# Side-chain swaps in a nanobody against an L7ae-like protein

The target is the 50S ribosomal protein L7ae-like protein from Clostridia: MESLKTAKKVVGCKQTRRAIQEGRASVLFLADDADPMLTAPLALEATMQGIEIVRAPTMTALGRHCGISVSAACAAIVR

The starting nanobody, numbered sequentially along its chain: QVQLQESGGGLVQAGGSLRLSCAASGTISIFNYMGWYRQAPGKERELVAGIRSSGSTKYADSVKSRFTISRDNAKNTVYLQMNSLKPEDTAVYYCAAVRLSGRISAYWGQGTQVTVSS

This is the structural model for those sequences.
């Protein structure tokens, strides 16, 4: 996988859901240690649209790959 | 291969009750998350209730205390007991299941109509 740090992206589950709903998301990232109540709805929607889902091992790692100083439960590469 | 089949929907008068069931077939896996969602005409699909494999639950504020989600892991089935139904509960109700271990897999059922008449 290419680095999220330089990709055009959205970070956070609210922004990620919006991007998926608007058809702008090409890849969805979900942290393995995030609450399934937050991440499962995104996985459901991504699957309906055929969006690739990629796992990150932790929210800390996903935040780091996104180039932010905080953890993240979800992110997406956008068009 | 995995299929989710909802049952128990229908027409009911306000104040009544319904029990929805959703059975997963084509797998023996226990899902990390199962849930019920609903979509009324012209509205976005919304969470009604979710349940983790551990048994812990979450509810939308609009259904709290009236609806109860439960699951039977041995039968790979999730239930929604809906009491004190209101016309605003009218929607298509969808079962959902997600496996988050290994390859992430997410499934939706076909939906069952619930109509609450005043």
């Amino acid at each position: 996988m290419e680095s999220l740090k330089t990709a055009k992206k959205v970070v956070g589950c609210k922004q990620t859901r919006r991007a998926i709903q608007e058809g702008r998301a090409s890849v969805l990232f979900l942290a393995d240690d995030a609450d399934p109540m937050l991440t499962a709805p995104l996985a459901l929607e991504a699957t309906m649209q055929g969006i690739e889902i990629v796992r990150a091992p932790t929210m800390t790692a996903l935040g780091r790959h996104c180039g932010i100083s905080v953890s993240a439960a979800c992110a997406a590469i956008v068009r | 291969q995995v299929q989710l089949q909802e049952s128990g929907g229908g027409l009911v008068q306000a104040g009544g009750s319904l029990r929805l069931s959703c059975a997963a077939s084509g797998t023996i896996s226990i899902f990390n998350y199962m849930g019920w969602y609903r979509q009324a005409p012209g509205k976005e699909r919304e969470l009604v209730a979710g349940i983790r494999s551990s048994g812990s639950t979450k509810y939308a504020d609009s259904v709290k205390s009236r609806f109860t989600i439960s699951r039977d892991n041995a039968k790979n089935t999730v239930y929604l007991q809906m009491n004190s139904l209101k016309p605003e509960d009218t929607a298509v109700y969808y079962c959902a299941a997600v496996r988050l271990s290994g390859r992430i897999s997410a499934y939706w059922g076909q939906g069952t109509q619930v109509t609450v008449s005043s």

All structures and binding effects here are predicted by computation, not measured.

## Asn32→Asp, Arg52→Val, Leu100→Phe, Arg103→Lys

Q: How do these swaps across all three CDRs compare with the starting design?

A: They give a predicted gain, and this mutant becomes the parent, the best design so far. Phe100 keeps leucine's contact with target Pro36, adds Thr39 and Ala40, and makes a backbone hydrogen bond to Arg55. Val52 gives up a salt bridge to target Asp35 but touches Pro36 as well as Met37. Binder positions 32 and 103 make no lasting contact. Broader nonpolar packing may outweigh the lost salt bridge.

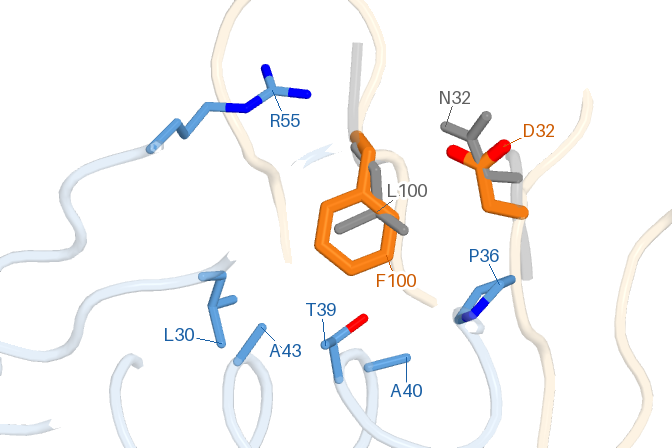
Leu100→Phe and Asn32→Asp with target Pro36, Thr39, Ala40 and Arg55, showing old side chains in gray, new ones in orange and target residues in blue. Only one of the repeated predictions is pictured each time, with dashes for its possible hydrogen bonds; the text follows the consensus of the predictions, so the two can differ.

## Tyr33→Trp, Lys58→Tyr

Q: What do these aromatics in CDR1 and CDR2 do?

A: The modelled interface improves, and both swaps pass into the new parent. Trp33 retains tyrosine's contacts with target Met37, Ala40 and Leu44 and also reaches Pro41. Tyr58 meets target Met37, as lysine does. The larger indole plausibly covers this nonpolar helix face better, though either swap could contribute.

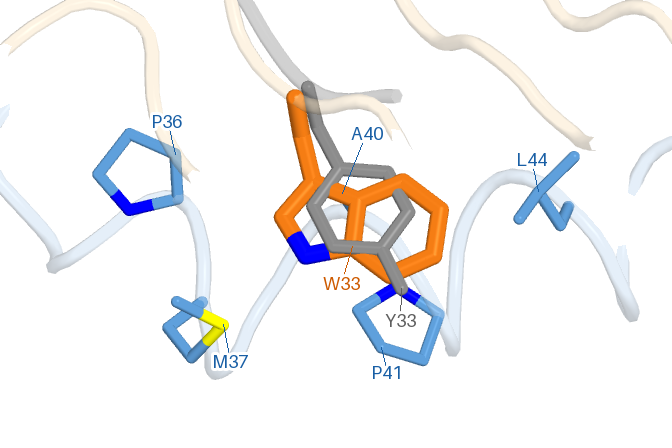
Tyr33→Trp with target Met37, Ala40, Pro41 and Leu44.

## Ile104→Gln, Ala106→Val

Q: How does this CDR3 pair fare?

A: The mutant is expected to be a weaker binder and is dropped. Ile104 rests against Ile53 and Arg55 on a target strand, whereas polar Gln104 has no stable contact. That probably costs more than Val106 gains by adding target Ala43 to Leu44 and Thr47.

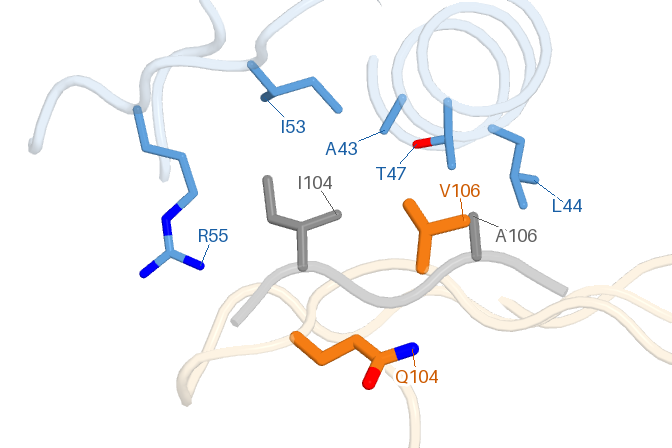
Ala106→Val and Ile104→Gln with target Ala43, Leu44, Thr47, Ile53 and Arg55.

## Val52→Thr, Ser54→Asp, Phe100→Leu, Ala106→Val

Q: What follows from these CDR2 and CDR3 swaps?

A: Predicted binding is essentially unchanged, so the parent stays. Thr52 and Val106 keep their predecessors' contacts, and position 54 remains uninvolved. Leu100 loses target Thr39, Ala40 and Ala43, perhaps offset by binder Tyr37 hydrogen-bonding to target Glu45 and binder Leu47 meeting target Pro41. Val106 seems tolerable, which points to Gln104 in the previous loss.

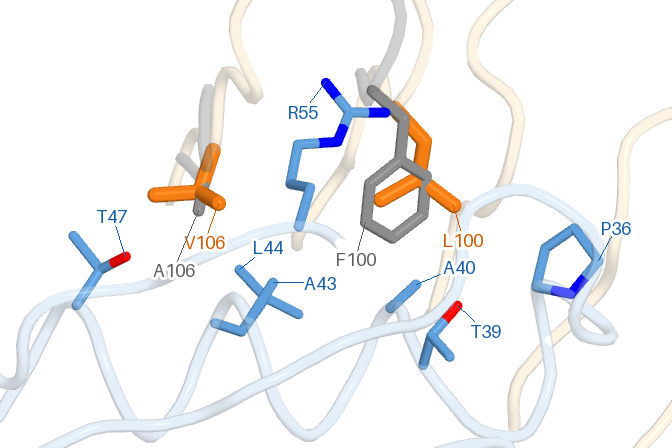
Phe100→Leu and Ala106→Val with target Pro36, Thr39, Ala40, Leu44 and Thr47.

## Gly50→Glu, Ser56→Trp, Ala96→Leu, Ile104→Met

Q: What happens with these replacements in CDR2 and CDR3?

A: A large predicted loss rules this mutant out. In the parent, Gly50 and Ser56 graze target Met37, Ala96 touches Leu44, and Ile104 lies against the strand. The mutant cannot be placed reliably on the target, so crowding at the formerly small residues is only a guess.

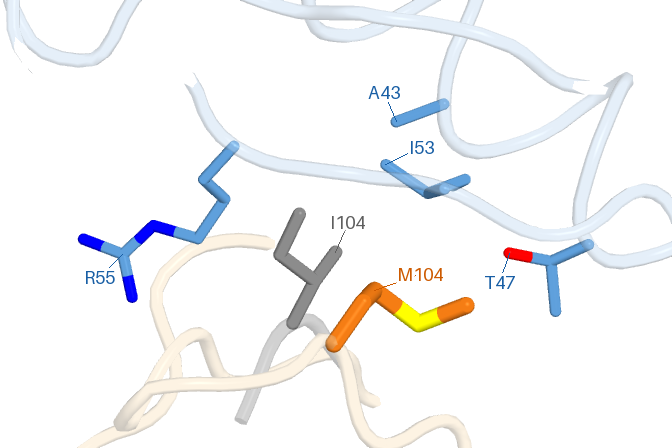
Ile104→Met with target Ile53 and Arg55.

## Ile104→Asn, Tyr107→Trp

Q: How does CDR3 respond to this amide and indole?

A: The mutant is predicted to bind worse and is set aside. Asn104 lets go of target Ile53 and Arg55, while Trp107, like tyrosine, only brushes Leu44. Nearby contacts rearrange, with binder Trp33 losing target Pro41. As with glutamine, an amide seems a poor substitute for isoleucine's nonpolar surface.

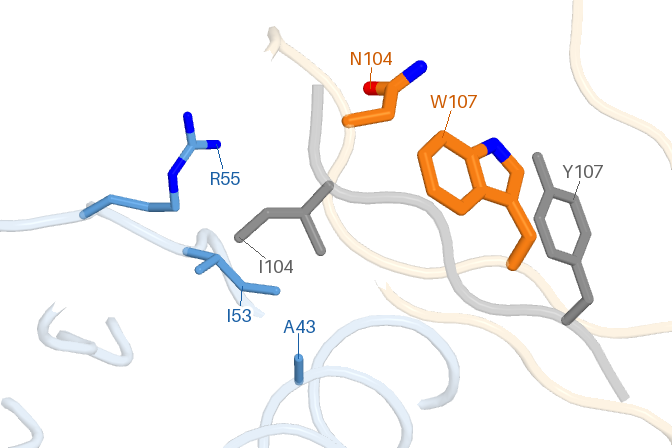
Ile104→Asn and Tyr107→Trp with target Ile53 and Arg55.

## Val98→Leu, Phe100→Trp

Q: What is the effect of enlarging these CDR3 hydrophobes?

A: The modelled interface deteriorates, and the parent stands. Leu98 adds target Ala43 to Ala40 and Leu44. Trp100 reaches target Leu30 but leaves Pro36 and Ala43, and binder Tyr37 slips off target Leu44. The extra bulk may disturb the fit along the helix.

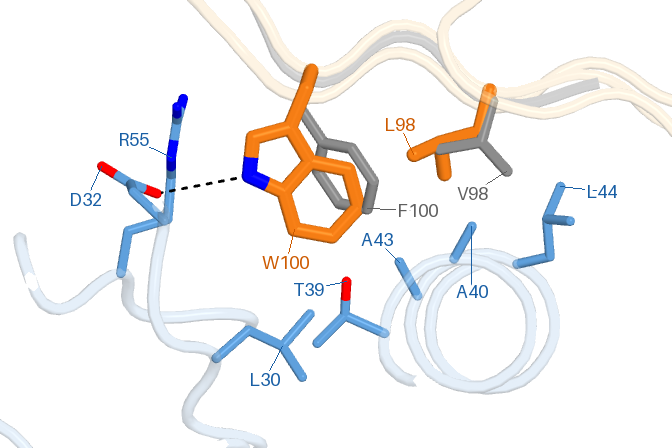
Phe100→Trp and Val98→Leu with target Leu30, Thr39, Ala40, Ala43 and Leu44.

## Trp33→Tyr, Val98→Thr

Q: What comes of restoring tyrosine in CDR1 and placing threonine in CDR3?

A: This mutant is predicted to bind much more weakly and is discarded. Tyr33 misses target Pro41, and Thr98 merely skims Ala40 and Leu44, where valine sits snugly. Threonine resembles valine in shape, but its hydroxyl probably suits this nonpolar patch poorly.

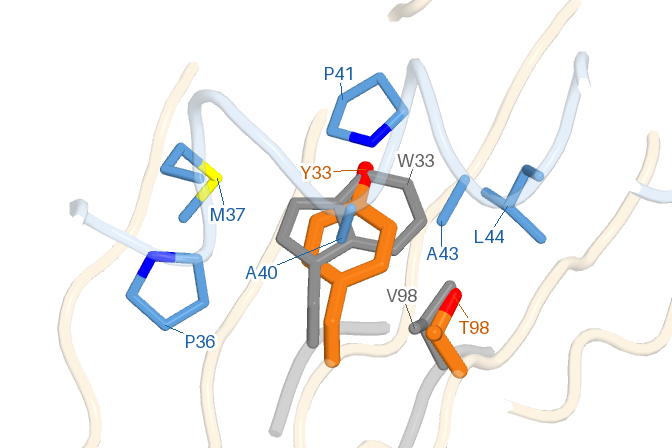
Trp33→Tyr and Val98→Thr with target Met37, Ala40, Pro41 and Leu44.

## Ile51→Tyr, Phe100→Glu

Q: How do a CDR2 aromatic and a CDR3 acid fare together?

A: The result is a predicted loss, and neither is kept. Binder position 51 stays marginal to target Met37. Glu100 hydrogen-bonds to target Thr39 and the Ala40 backbone but loses the ring's packing against Pro36, Thr39 and Ala43. Those bonds may not repay the cost of taking a carboxylate out of water.

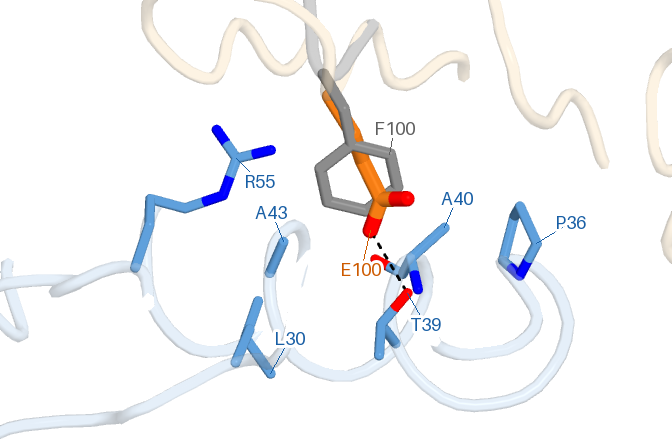
Phe100→Glu with target Pro36, Thr39, Ala40 and Ala43.

## Trp33→Tyr, Gly50→Met

Q: What if tyrosine in CDR1 accompanies methionine in CDR2?

A: The modelled interface deteriorates sharply, so the parent remains. Met50 touches target Met37 and Pro41, more than glycine manages, but Tyr33 lacks tryptophan's contact with Met37. Methionine may intrude on space the aromatic needs, though its effect is not separable from losing tryptophan.

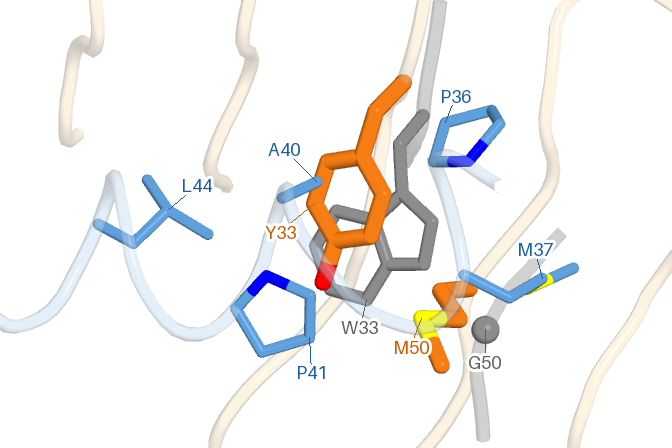
Trp33→Tyr and Gly50→Met with target Met37, Ala40, Pro41 and Leu44.

## Thr57→Met, Ala96→Gln, Val98→Ile, Phe100→Leu

Q: What does this combination in CDR2 and CDR3 yield?

A: It is expected to be a far weaker binder and goes no further. Met57 stays peripheral, Gln96 and Ile98 keep the old contacts, and Leu100 loses target Thr39 and Ala43. Binder Trp33 and Ala106 both lose target Leu44. Since Leu100 appears earlier in a neutral mutant, added bulk at 96 and 98 is the likelier cause.

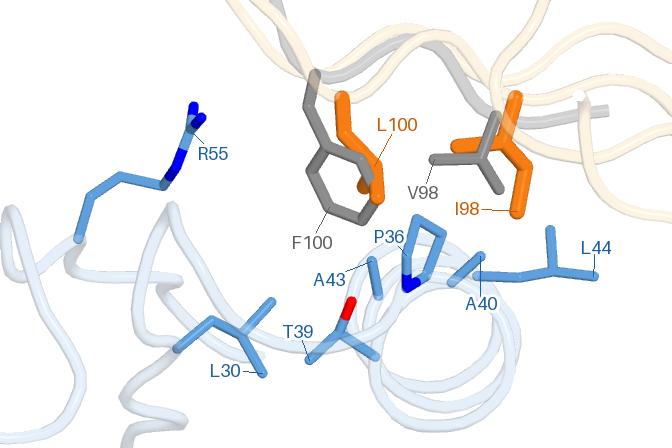
Phe100→Leu and Val98→Ile with target Pro36, Thr39, Ala40, Ala43 and Leu44.

## Gly102→Leu, Ala106→Gln

Q: What happens when these small CDR3 residues grow?

A: The mutant is predicted to bind more tightly and becomes the parent. Gln106 keeps alanine's contacts with target Leu44 and Thr47, adds Ala43, and hydrogen-bonds to Thr47 and the Leu44 backbone. Leu102 preserves glycine's backbone bond to target Arg55, although Phe100 loses its own. Binder Tyr37 also bonds to target Glu45. Glutamine's ability to pack and bond at once is a plausible explanation, but neither swap is tested alone.

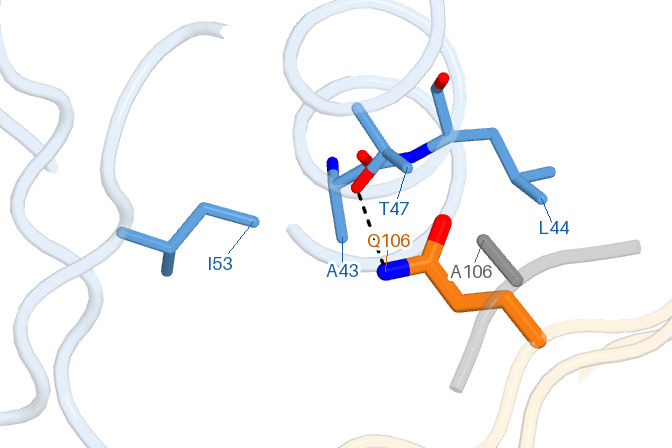
Ala106→Gln with target Ala43, Leu44 and Thr47.

## Gly50→Arg, Tyr58→Glu, Val98→Ile, Ile104→Glu

Q: How does the parent take new charges in CDR2 and CDR3, plus a larger hydrophobe?

A: The predicted loss is severe, and the swaps are rejected. No dependable binding arrangement emerges. In the parent, positions 50 and 58 face target Met37, Val98 meets Ala40 and Leu44, and Ile104 touches Arg55. Charges beside nonpolar Met37 may be costly.

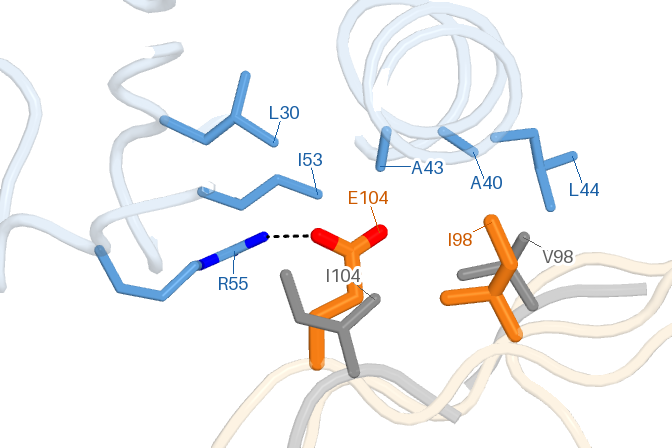
Ile104→Glu and Val98→Ile with target Ala40, Leu44, Ile53 and Arg55.

## Asp32→Ile, Trp33→Val

Q: What do branched aliphatic residues do in CDR1?

A: The mutant is predicted to bind far worse and is not retained. Ile32 lacks aspartate's contact with target Pro36. Val33 keeps target Ala40 and Leu44 but cannot match tryptophan's reach to Pro36, Met37 and Pro41. The nanobody settles differently, suggesting that the indole helps hold it in place.

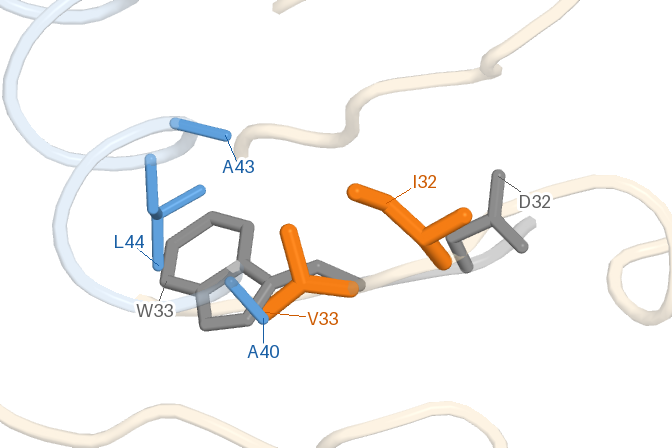
Trp33→Val and Asp32→Ile with target Ala40 and Leu44, the old binder laid onto the new pose.

## Asp32→Ser, Ile51→Leu

Q: How does this CDR1 and CDR2 pair compare?

A: The modelled interface is about as good as before, and the parent is kept. Ser32 still touches target Pro36, and Leu51, like isoleucine, only grazes Met37. Binder Gln106 loses its bond to the target Leu44 backbone without evident cost. The charge at 32 appears dispensable.

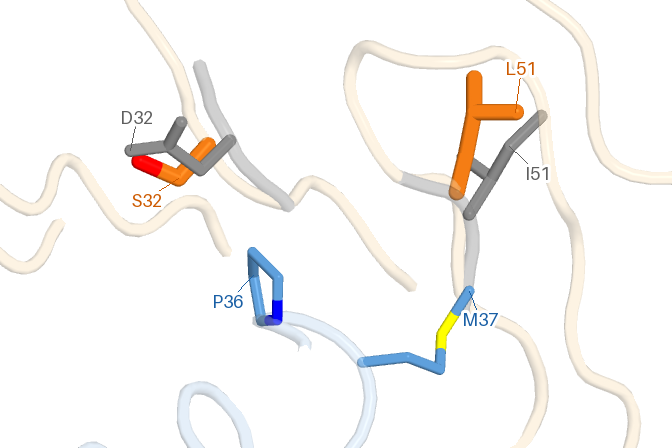
Asp32→Ser and Ile51→Leu with target Pro36 and Met37.

## Tyr58→His, Val98→Pro

Q: What follows from histidine in CDR2 and proline in CDR3?

A: A much weaker binder is expected, so neither carries forward. The parent's Tyr58 touches target Met37 and its Val98 touches Ala40 and Leu44, but the mutant's placement is too uncertain to compare. Proline, which restricts the backbone and lacks an amide hydrogen, may distort CDR3.

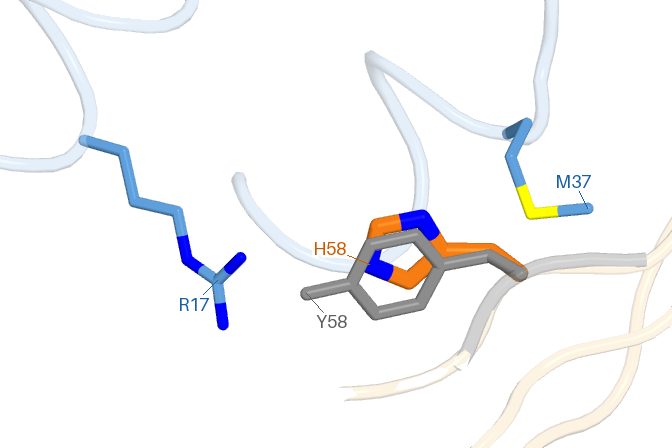
Tyr58→His with target Arg17 and Met37, the mutant laid onto the parent's pose.

## Asp32→Lys, Gly50→Arg

Q: How are positive charges in CDR1 and CDR2 received?

A: They bring a large predicted loss, leaving the parent in place. The old residues lie beside target Pro36 and Met37, and no trustworthy complex is found with the new ones. Every mutant replacing Gly50 is predicted to bind far worse, suggesting limited room there, although other swaps always accompany it.

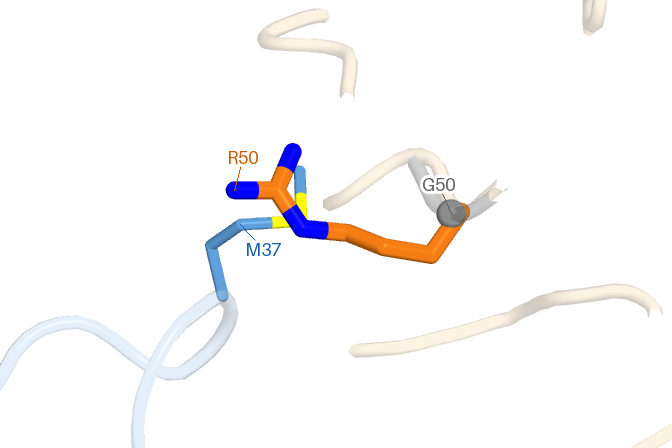
Gly50→Arg with target Met37, the mutant laid onto the parent's pose.

## The final design and what the target wants

The best design carries Asn32→Asp, Tyr33→Trp, Arg52→Val, Lys58→Tyr, Leu100→Phe, Gly102→Leu, Arg103→Lys and Ala106→Gln. It is predicted to bind much better than the start, with a confidently modelled interface.

Final sequence: QVQLQESGGGLVQAGGSLRLSCAASGTISIFDWMGWYRQAPGKERELVAGIVSSGSTYYADSVKSRFTISRDNAKNTVYLQMNSLKPEDTAVYYCAAVRFSLKISQYWGQGTQVTVSS

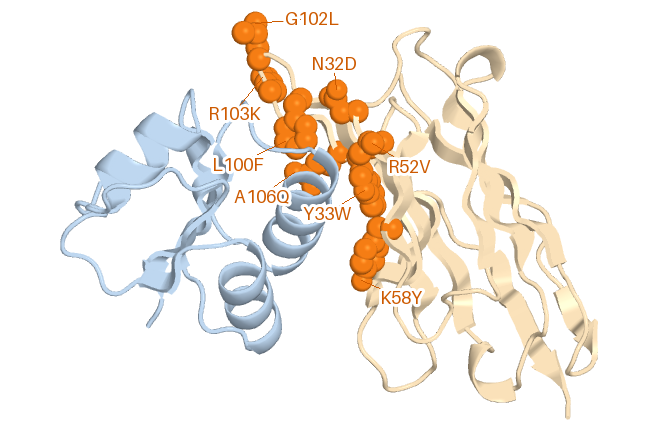
The final complex, with the target pale blue, the binder pale orange and side chains that differ from the start as orange spheres.

The predictions favor nonpolar coverage of the target's helical surface at Pro36, Met37, Ala40, Pro41 and Leu44. On the binder, that means tryptophan at 33, compact Val98 and Ala96, and phenylalanine at 100, where leucine can be tolerated. Val52 and Tyr58 adjoin target Met37, while framework Tyr37 and Trp108 flank target Leu44. Binder Ile104 and the CDR3 backbone engage target Arg55, and the favored polar side chain is Gln106, bonding to target Thr47.

Because swaps come in groups, the cautions are inferences. The predictions argue against shrinking binder Trp33, replacing Gly50, enlarging 96 or 98, putting threonine or proline at 98, tryptophan or glutamate at 100, or polar residues at 104.